# Minibinder mutations against a polymer-forming cytoskeletal protein

Target, a polymer-forming cytoskeletal protein from unclassified Acidobacteriota: MKFRLKQSDQVSGFLDKGTNMTGELEFAGTLRIDGNFQGSISTGDNLVIGEHAVVHADIKVGELEIHGQFFGSIQAKHRVEIFPSGRVRGDIHTPVLCVNAGAMLDGGIRMVDERPEETSVATQAISEQSDTEHERP

Starting design, a 64-residue minibinder: SPPFLLSADAFEVRPADEEGHYILRVFIDGEWIEVTIELAKGESLSERIREAIREVVEEYRRRQ

This is the structural model for those sequences.
Amino acid sequence: MKFRLKQSDQVSGFLDKGTNMTGELEFAGTLRIDGNFQGSISTGDNLVIGEHAVVHADIKVGELEIHGQFFGSIQAKHRVEIFPSGRVRGDIHTPVLCVNAGAMLDGGIRMVDERPEETSVATQAISEQSDTEHERP
Amino acid sequence: SPPFLLSADAFEVRPADEEGHYILRVFIDGEWIEVTIELAKGESLSERIREAIREVVEEYRRRQ
């Protein structure tokens, strides 16, 4: 799947410090964000929110590492880990959550929902993507 | 903003097999301590986890 970005297709340092991006981000593999992002992020794989990042988004990921600031909602298929510099405000839905000393989490935690029934997401522009249906037994 | 882990080095939480039950692992002094917690209807999981961590840490320190 090709990335859908509002900026150039740089893989390493994808959203470097000083970068501002708004939109829908969809990718495969591992992506690191160190800049500012606002919108939505969707991947079956790995996202790293770096120490300098400020992300306001609805996120659907396989695994998520949070070293920076996050505001919004997180739906992780496998795992979320919040590192000591991580600052999270919002709701986290994940089967596994790891929080390290020093981290901040202000919001709800939900862990049991093999198929979330999203009234807004399931009816949006991604209805053909089957991302909400992407489940491997 | 208040730190979530005042007296532990980390924690990990995942759902147990039985609905409403969660497996909490608390990392203290290089050791993972595992407990199972139950979430009552209407109870905040975040608050239940905070309480459980405090209890684990207090018990761990008492046994030293």

The site lay mainly along the target's strands and short loops between P95 and M111. In the binder's second strand, F11 and V13 made backbone hydrogen bonds with target V99 and L97, while E12 formed a salt bridge with target R79. Binder V13, P15, Y22 and L45 gathered around target M111, and binder F4 rested on target L105.

All structures and outcomes here were computed, so they reflect a prediction of the interface and not a laboratory measurement. Each trial was built on, and compared with, the best design so far, called the reference.

## Trial 1: S46->V and R50->I

S46->V and R50->I left the ranking about level and were not kept. Both helix positions had only grazed the target, S46 at G107 to I109 and R50 at L105. With hydrophobic replacements, the binder could not be placed reliably, so any new packing was unknown.

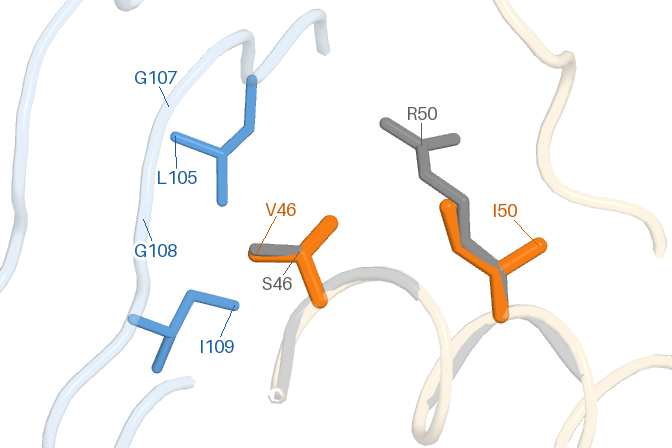
S46->V and R50->I overlaid on the earlier pose, with old side chains in gray, new ones in orange and target L105 and G107 to I109 in blue. In every panel, a dashed line is a polar contact in that particular model; the text follows the consensus of the predictions, so the two can differ.

## Trial 2: A8->V and R50->F

With A8->V and R50->F, the design ranked lower. Loop residue A8 had lightly touched target A101, as helix residue R50 had L105. Both replacements were hydrophobic, but the variant's pose was too uncertain to explain the decline.

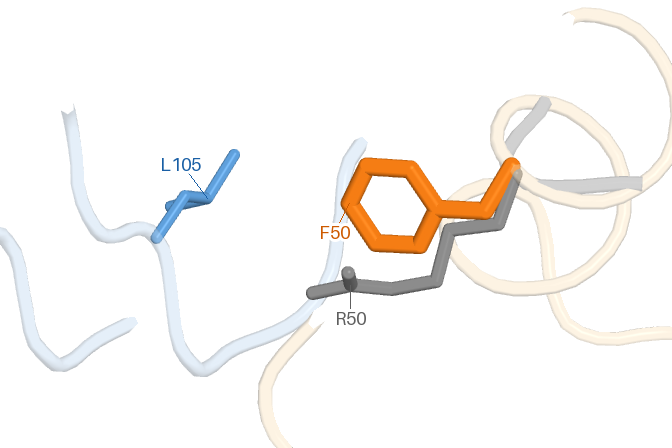
R50->F near target L105, overlaid on the earlier pose.

## Trial 3: L5->S and F11->N

L5->S and F11->N were predicted to weaken binding. L5, in the first strand, had no stable target contact, whereas F11 both hydrogen-bonded to and packed against target V99. No dependable pose emerged, but replacing an aromatic ring with a small polar amide plausibly cost hydrophobic packing.

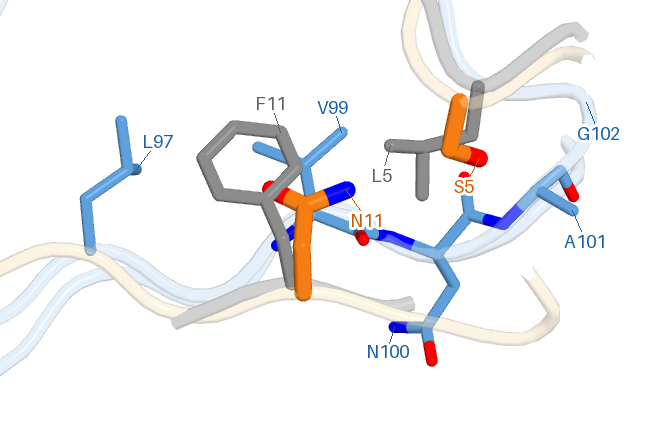
L5->S and F11->N on the earlier pose, with target L97 and V99 to G102.

## Trial 4: E12->A and R50->M

After E12->A and R50->M, the modelled interface deteriorated. Alanine could not reproduce E12's salt bridge to target R79 and offered less surface to V96. That may have contributed, although the pose was unresolved and the helix mutation at position 50 could also have been responsible.

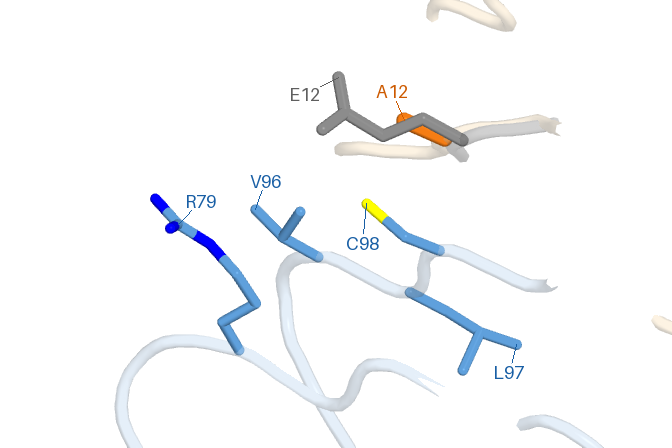
E12->A with target R79, V96, L97 and C98.

## Trial 5: P3->Y

P3->Y ranked higher and became the reference. In the binder's N-terminal loop, proline had brushed target A103, and tyrosine only brushed L105. The binder shifted, however, bringing its E12 against target C98. The benefit may have come from releasing proline's backbone constraint, since the new ring made little contact.

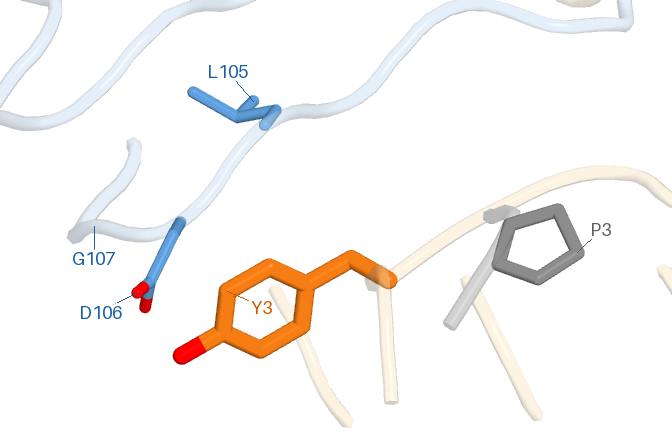
P3->Y near target L105 to G107, with the old binder overlaid on the new pose.

## Trial 6: S7->A and D9->Y

S7->A and D9->Y were predicted to strengthen binding greatly, and both were carried forward. S7, in the first strand, had lacked a steady partner, but A7 formed backbone hydrogen bonds with target G102 and A103. In the following loop, D9's backbone bond to target A101 gave way to glancing contacts of Y9 with V99 and A101.

In the shifted pose, binder F4 gained a backbone bond to target L105 and binder L6 packed against G102 and M104, while binder R14 left V96. Closer pairing of the first strand with the target probably explained the gain, though neither mutation was tested alone.

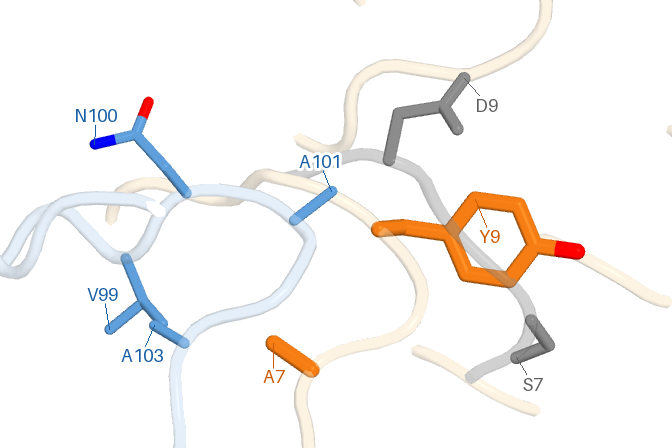
S7->A and D9->Y near target V99 to A101 and A103, with the old binder on the new pose.

## Trial 7: Y22->R and S44->A

The design with Y22->R and S44->A ranked far lower. Y22, in the third strand, had packed against target M111, whereas arginine only skimmed M111 and V112. As the pose moved, binder P15 lost its packing on M111, Y3 its packing on target D106, and S46 its hydrogen bond to target G107. Loop position 44 had no lasting contact in either form, so disruption around M111 seemed the likelier cause.

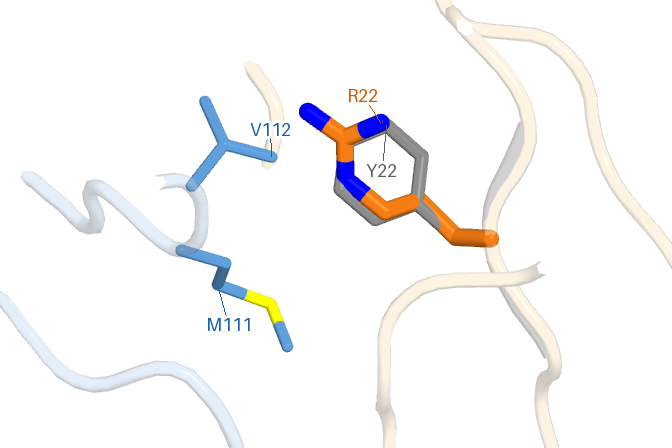
Y22->R beside target M111 and V112, with the old binder on the new pose.

## Trial 8: L5->I and S46->A

L5->I and S46->A improved the modelled interface, giving a new reference. L5 had only grazed target A103 to L105, but I5 took over the backbone bond to L105 from binder F4. F4 moved from target L105 onto M104 and D106, and binder Y3 stopped packing on D106. In the helix, S46's hydrogen bonds to the backbone of target G107 and I109 were replaced by A46 packing on I109. Isoleucine's preference for strands and alanine's for helices may both have helped.

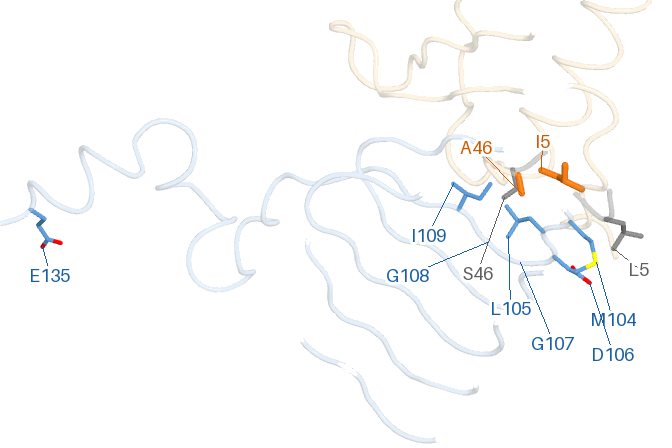
L5->I and S46->A with target M104 to I109.

## Trial 9: E18->R

E18->R left predicted binding essentially unchanged and was not adopted. The pose shifted, but this loop position had no persistent target contact with either charge, which probably explained the indifference.

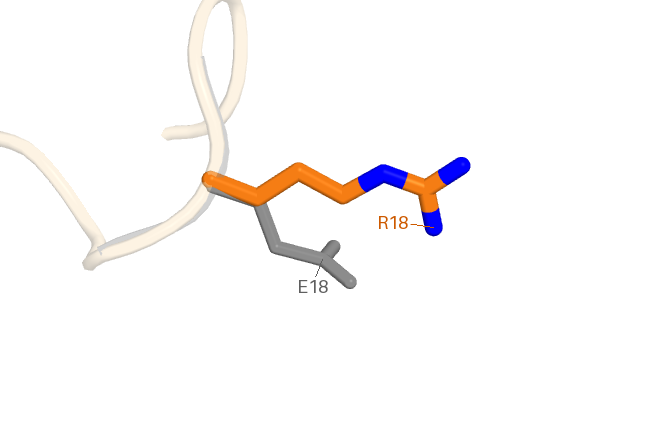
E18->R with the old binder on the new pose and no target residue near enough to draw.

## Trial 10: A7->L and L45->Y

With A7->L and L45->Y, the modelled interface deteriorated sharply. A7 had been backbone-bonded to target G102 and A103, and helix residue L45 had packed against target I109 and M111. Extra bulk at either position may have disturbed the fit, but there was no trustworthy pose to show how.

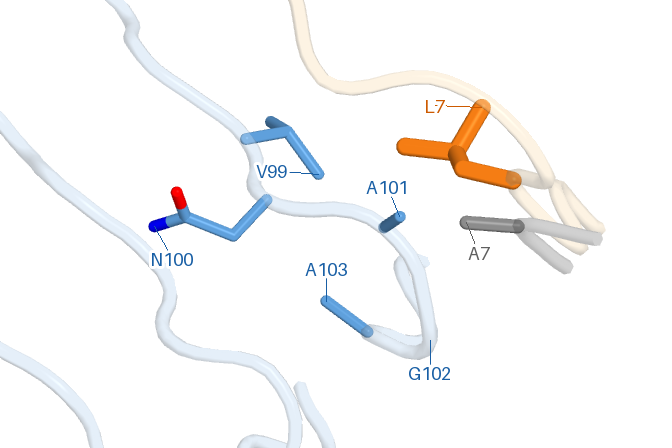
A7->L with target V99 to A103.

## Trial 11: A7->N and V13->Y

A7->N and V13->Y were predicted to weaken binding greatly. V13 had paired with the backbone of target L97 and packed against M111, where tyrosine may have been too large. Asparagine added a polar group to the strand that had paired with target G102 and A103. The variant could not be placed with confidence, and the two effects were not separated.

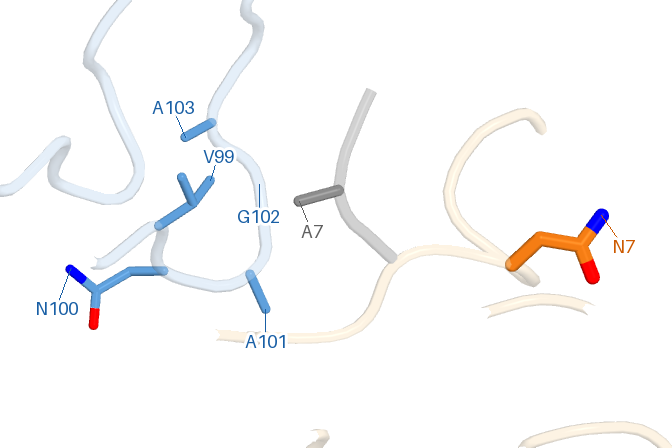
A7->N on the earlier pose, near target V99 to A103.

## Trial 12: F4->N and V13->I

F4->N together with V13->I ranked lower. I13 kept valine's contacts and added packing against target L97. N4, however, scarcely reached target M104 and D106, which the phenyl ring had covered. Losing that surface plausibly outweighed any benefit from isoleucine.

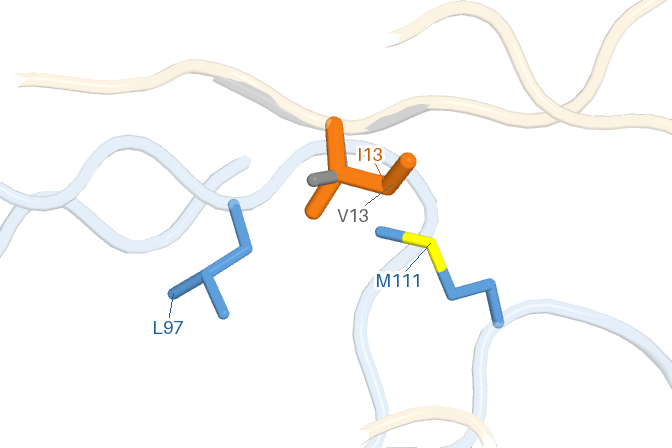
V13->I beside target L97 and M111, with the old binder on the new pose.

## Trial 13: A7->Y and E12->W

After A7->Y and E12->W, the design ranked far lower. Y7 retained the backbone bonds and added packing on target V99, while W12 lay against target V96 and C98 as glutamate had. In the altered pose, binder L6 and V13 gained packing on target G102 and L97, respectively, and binder F4 lost D106. These contacts did not explain so large a drop.

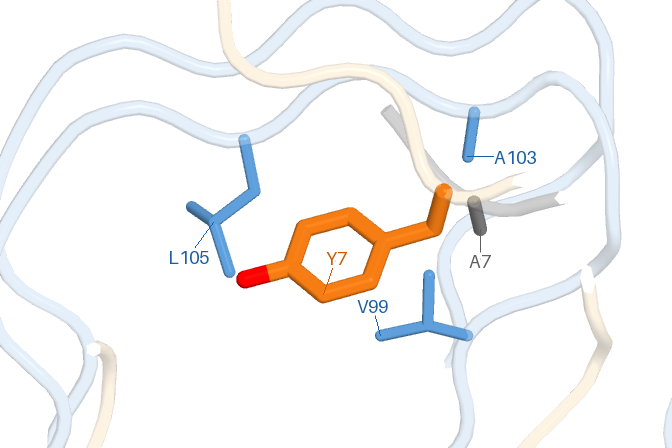
A7->Y near target V99, A103 and L105, with the old binder on the new pose.

## Trial 14: L6->P and R14->E

L6->P and R14->E made the modelled interface deteriorate markedly. P6 still packed against target M104, and position 14, in the second strand, stayed marginal. Binder I5 lost its backbone bond to target L105 and binder F4 its packing on D106, although binder E12 regained a salt bridge to R79. Proline has a constrained backbone and no amide hydrogen, so it may have distorted the first strand.

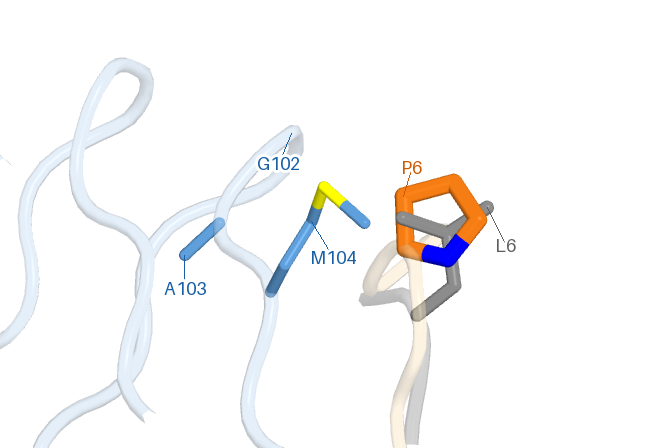
L6->P beside target G102 to M104, with the old binder on the new pose.

## Trial 15: A10->P and F27->M

With A10->P and F27->M, the ranking held about steady, and the reference stayed. Loop position 10 moved its packing from target N100 to A101, while position 27, in the third strand, had no steady target contact before or after. Binder A46 stopped packing against target I109 without an evident net cost.

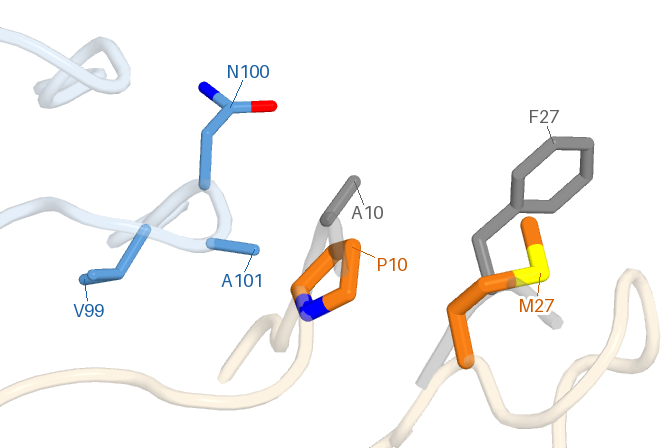
A10->P and F27->M with target V99 to A101.

## Trial 16: F4->V and E12->L

F4->V and E12->L were predicted to weaken binding substantially. V4 kept packing on target D106 but not on M104, while L12 preserved the contacts with target V96 and C98. As in trial 12, a smaller residue 4 gave up packing against methionine, a good partner for aromatic rings. That was a plausible cause, though removing E12's charge could also have mattered.

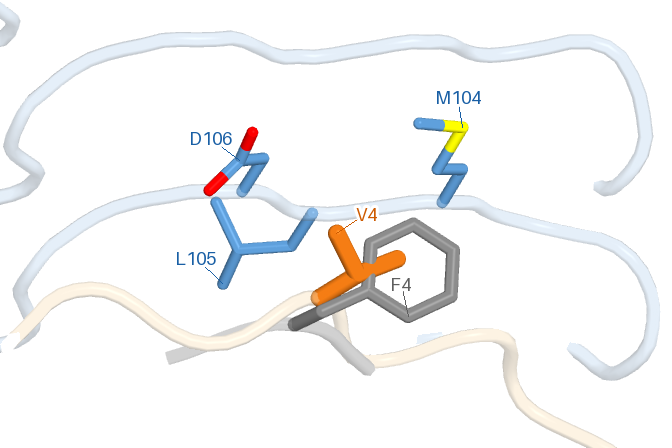
F4->V beside target M104 to D106, with the old binder on the new pose.

## Trial 17: Y3->N and A8->E

The design carrying Y3->N and A8->E ranked higher and became the reference. N3 packed against and backbone-bonded to target G107 just as Y3 had, and E8, like A8, only brushed target A101. The pose adjusted so that binder V13 gained packing on target L97, while binder L45 and A46 lost theirs on M111 and I109. Polar residues may have suited these loops, but the contacts gave no clear explanation.

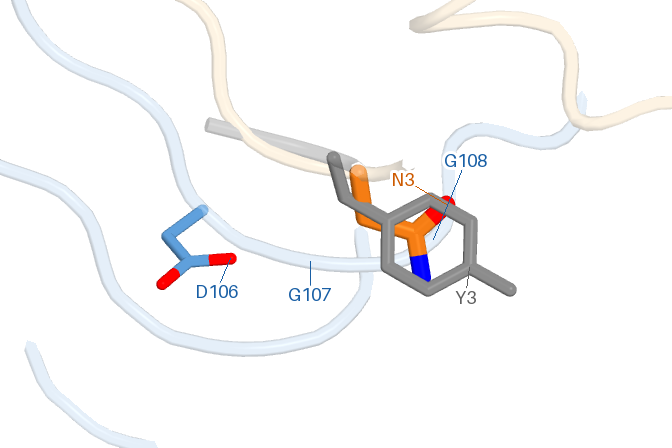
Y3->N with target D106 to G108.

## Trial 18: A7->Y and A46->Y

Under A7->Y and A46->Y, the modelled interface deteriorated greatly. Y7 kept its backbone bonds and reached target V99. Y46 hydrogen-bonded to the backbone of target L105 and packed against L105, D106 and I109. Binder F4 and L6 also gained packing on target R89 and G102, but binder N3 lost both its bond and its packing with G107. The added bulk may have displaced the N-terminal loop, at a cost the new contacts did not repay.

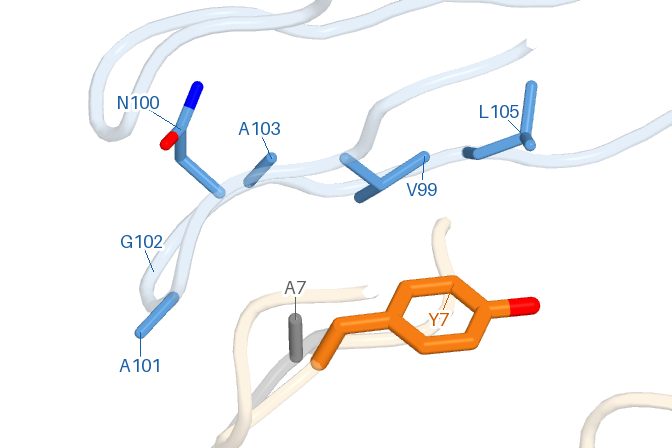
A7->Y with target V99 to A103 and L105.

## The resulting design

The best design overall came from trial 17: SPNFILAEYAFEVRPADEEGHYILRVFIDGEWIEVTIELAKGESLAERIREAIREVVEEYRRRQ

Relative to the start, it carried P3->N, L5->I, S7->A, A8->E, D9->Y and S46->A. It ranked far higher than the starting design, and its interface was predicted with confidence.

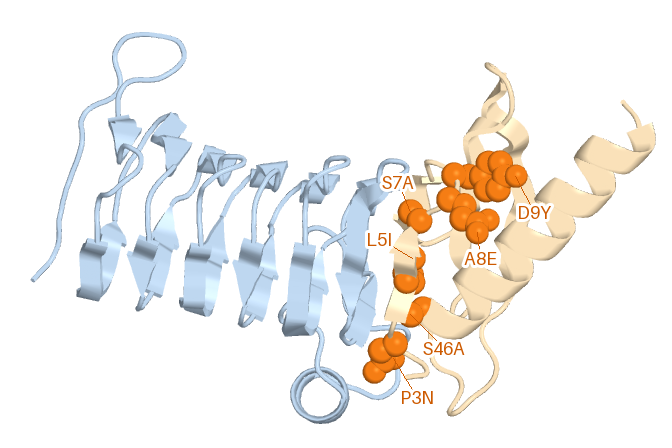
The whole final complex, with the target in pale blue, the binder in pale orange and side chains that differ from the start as orange spheres.

## What this target wants from a binder

The predictions favored backbone pairing along two binder segments. N3, I5 and A7 bonded to target G107, L105 and G102/A103, while F11 and V13 bonded to target V99 and L97. The preferred designs had tyrosine or asparagine in place of proline at position 3, a strand-forming isoleucine at 5 and a small alanine at 7.

Around that pairing, they favored mostly hydrophobic cover: aromatic rings at binder positions 4, 11 and 22 against target M104, V99 and M111, and aliphatic side chains at 6, 13 and 45 against target M104, L97/M111 and I109. Binder P15 also covered M111. Glutamate remained the choice at 12, lying across target V96 and C98.

Designs ranked lower when they shrank F4, put proline at 6, replaced F11 or Y22 with a polar or charged residue, put tyrosine at 13, 45 or 46, or replaced E12. Every variant with leucine, asparagine or tyrosine at 7 ranked far lower. All of these mutations came in pairs, so individual blame remained an inference. Overall, the predictions favored preserving the paired strands and their packing over adding bulky side chains for extra contact.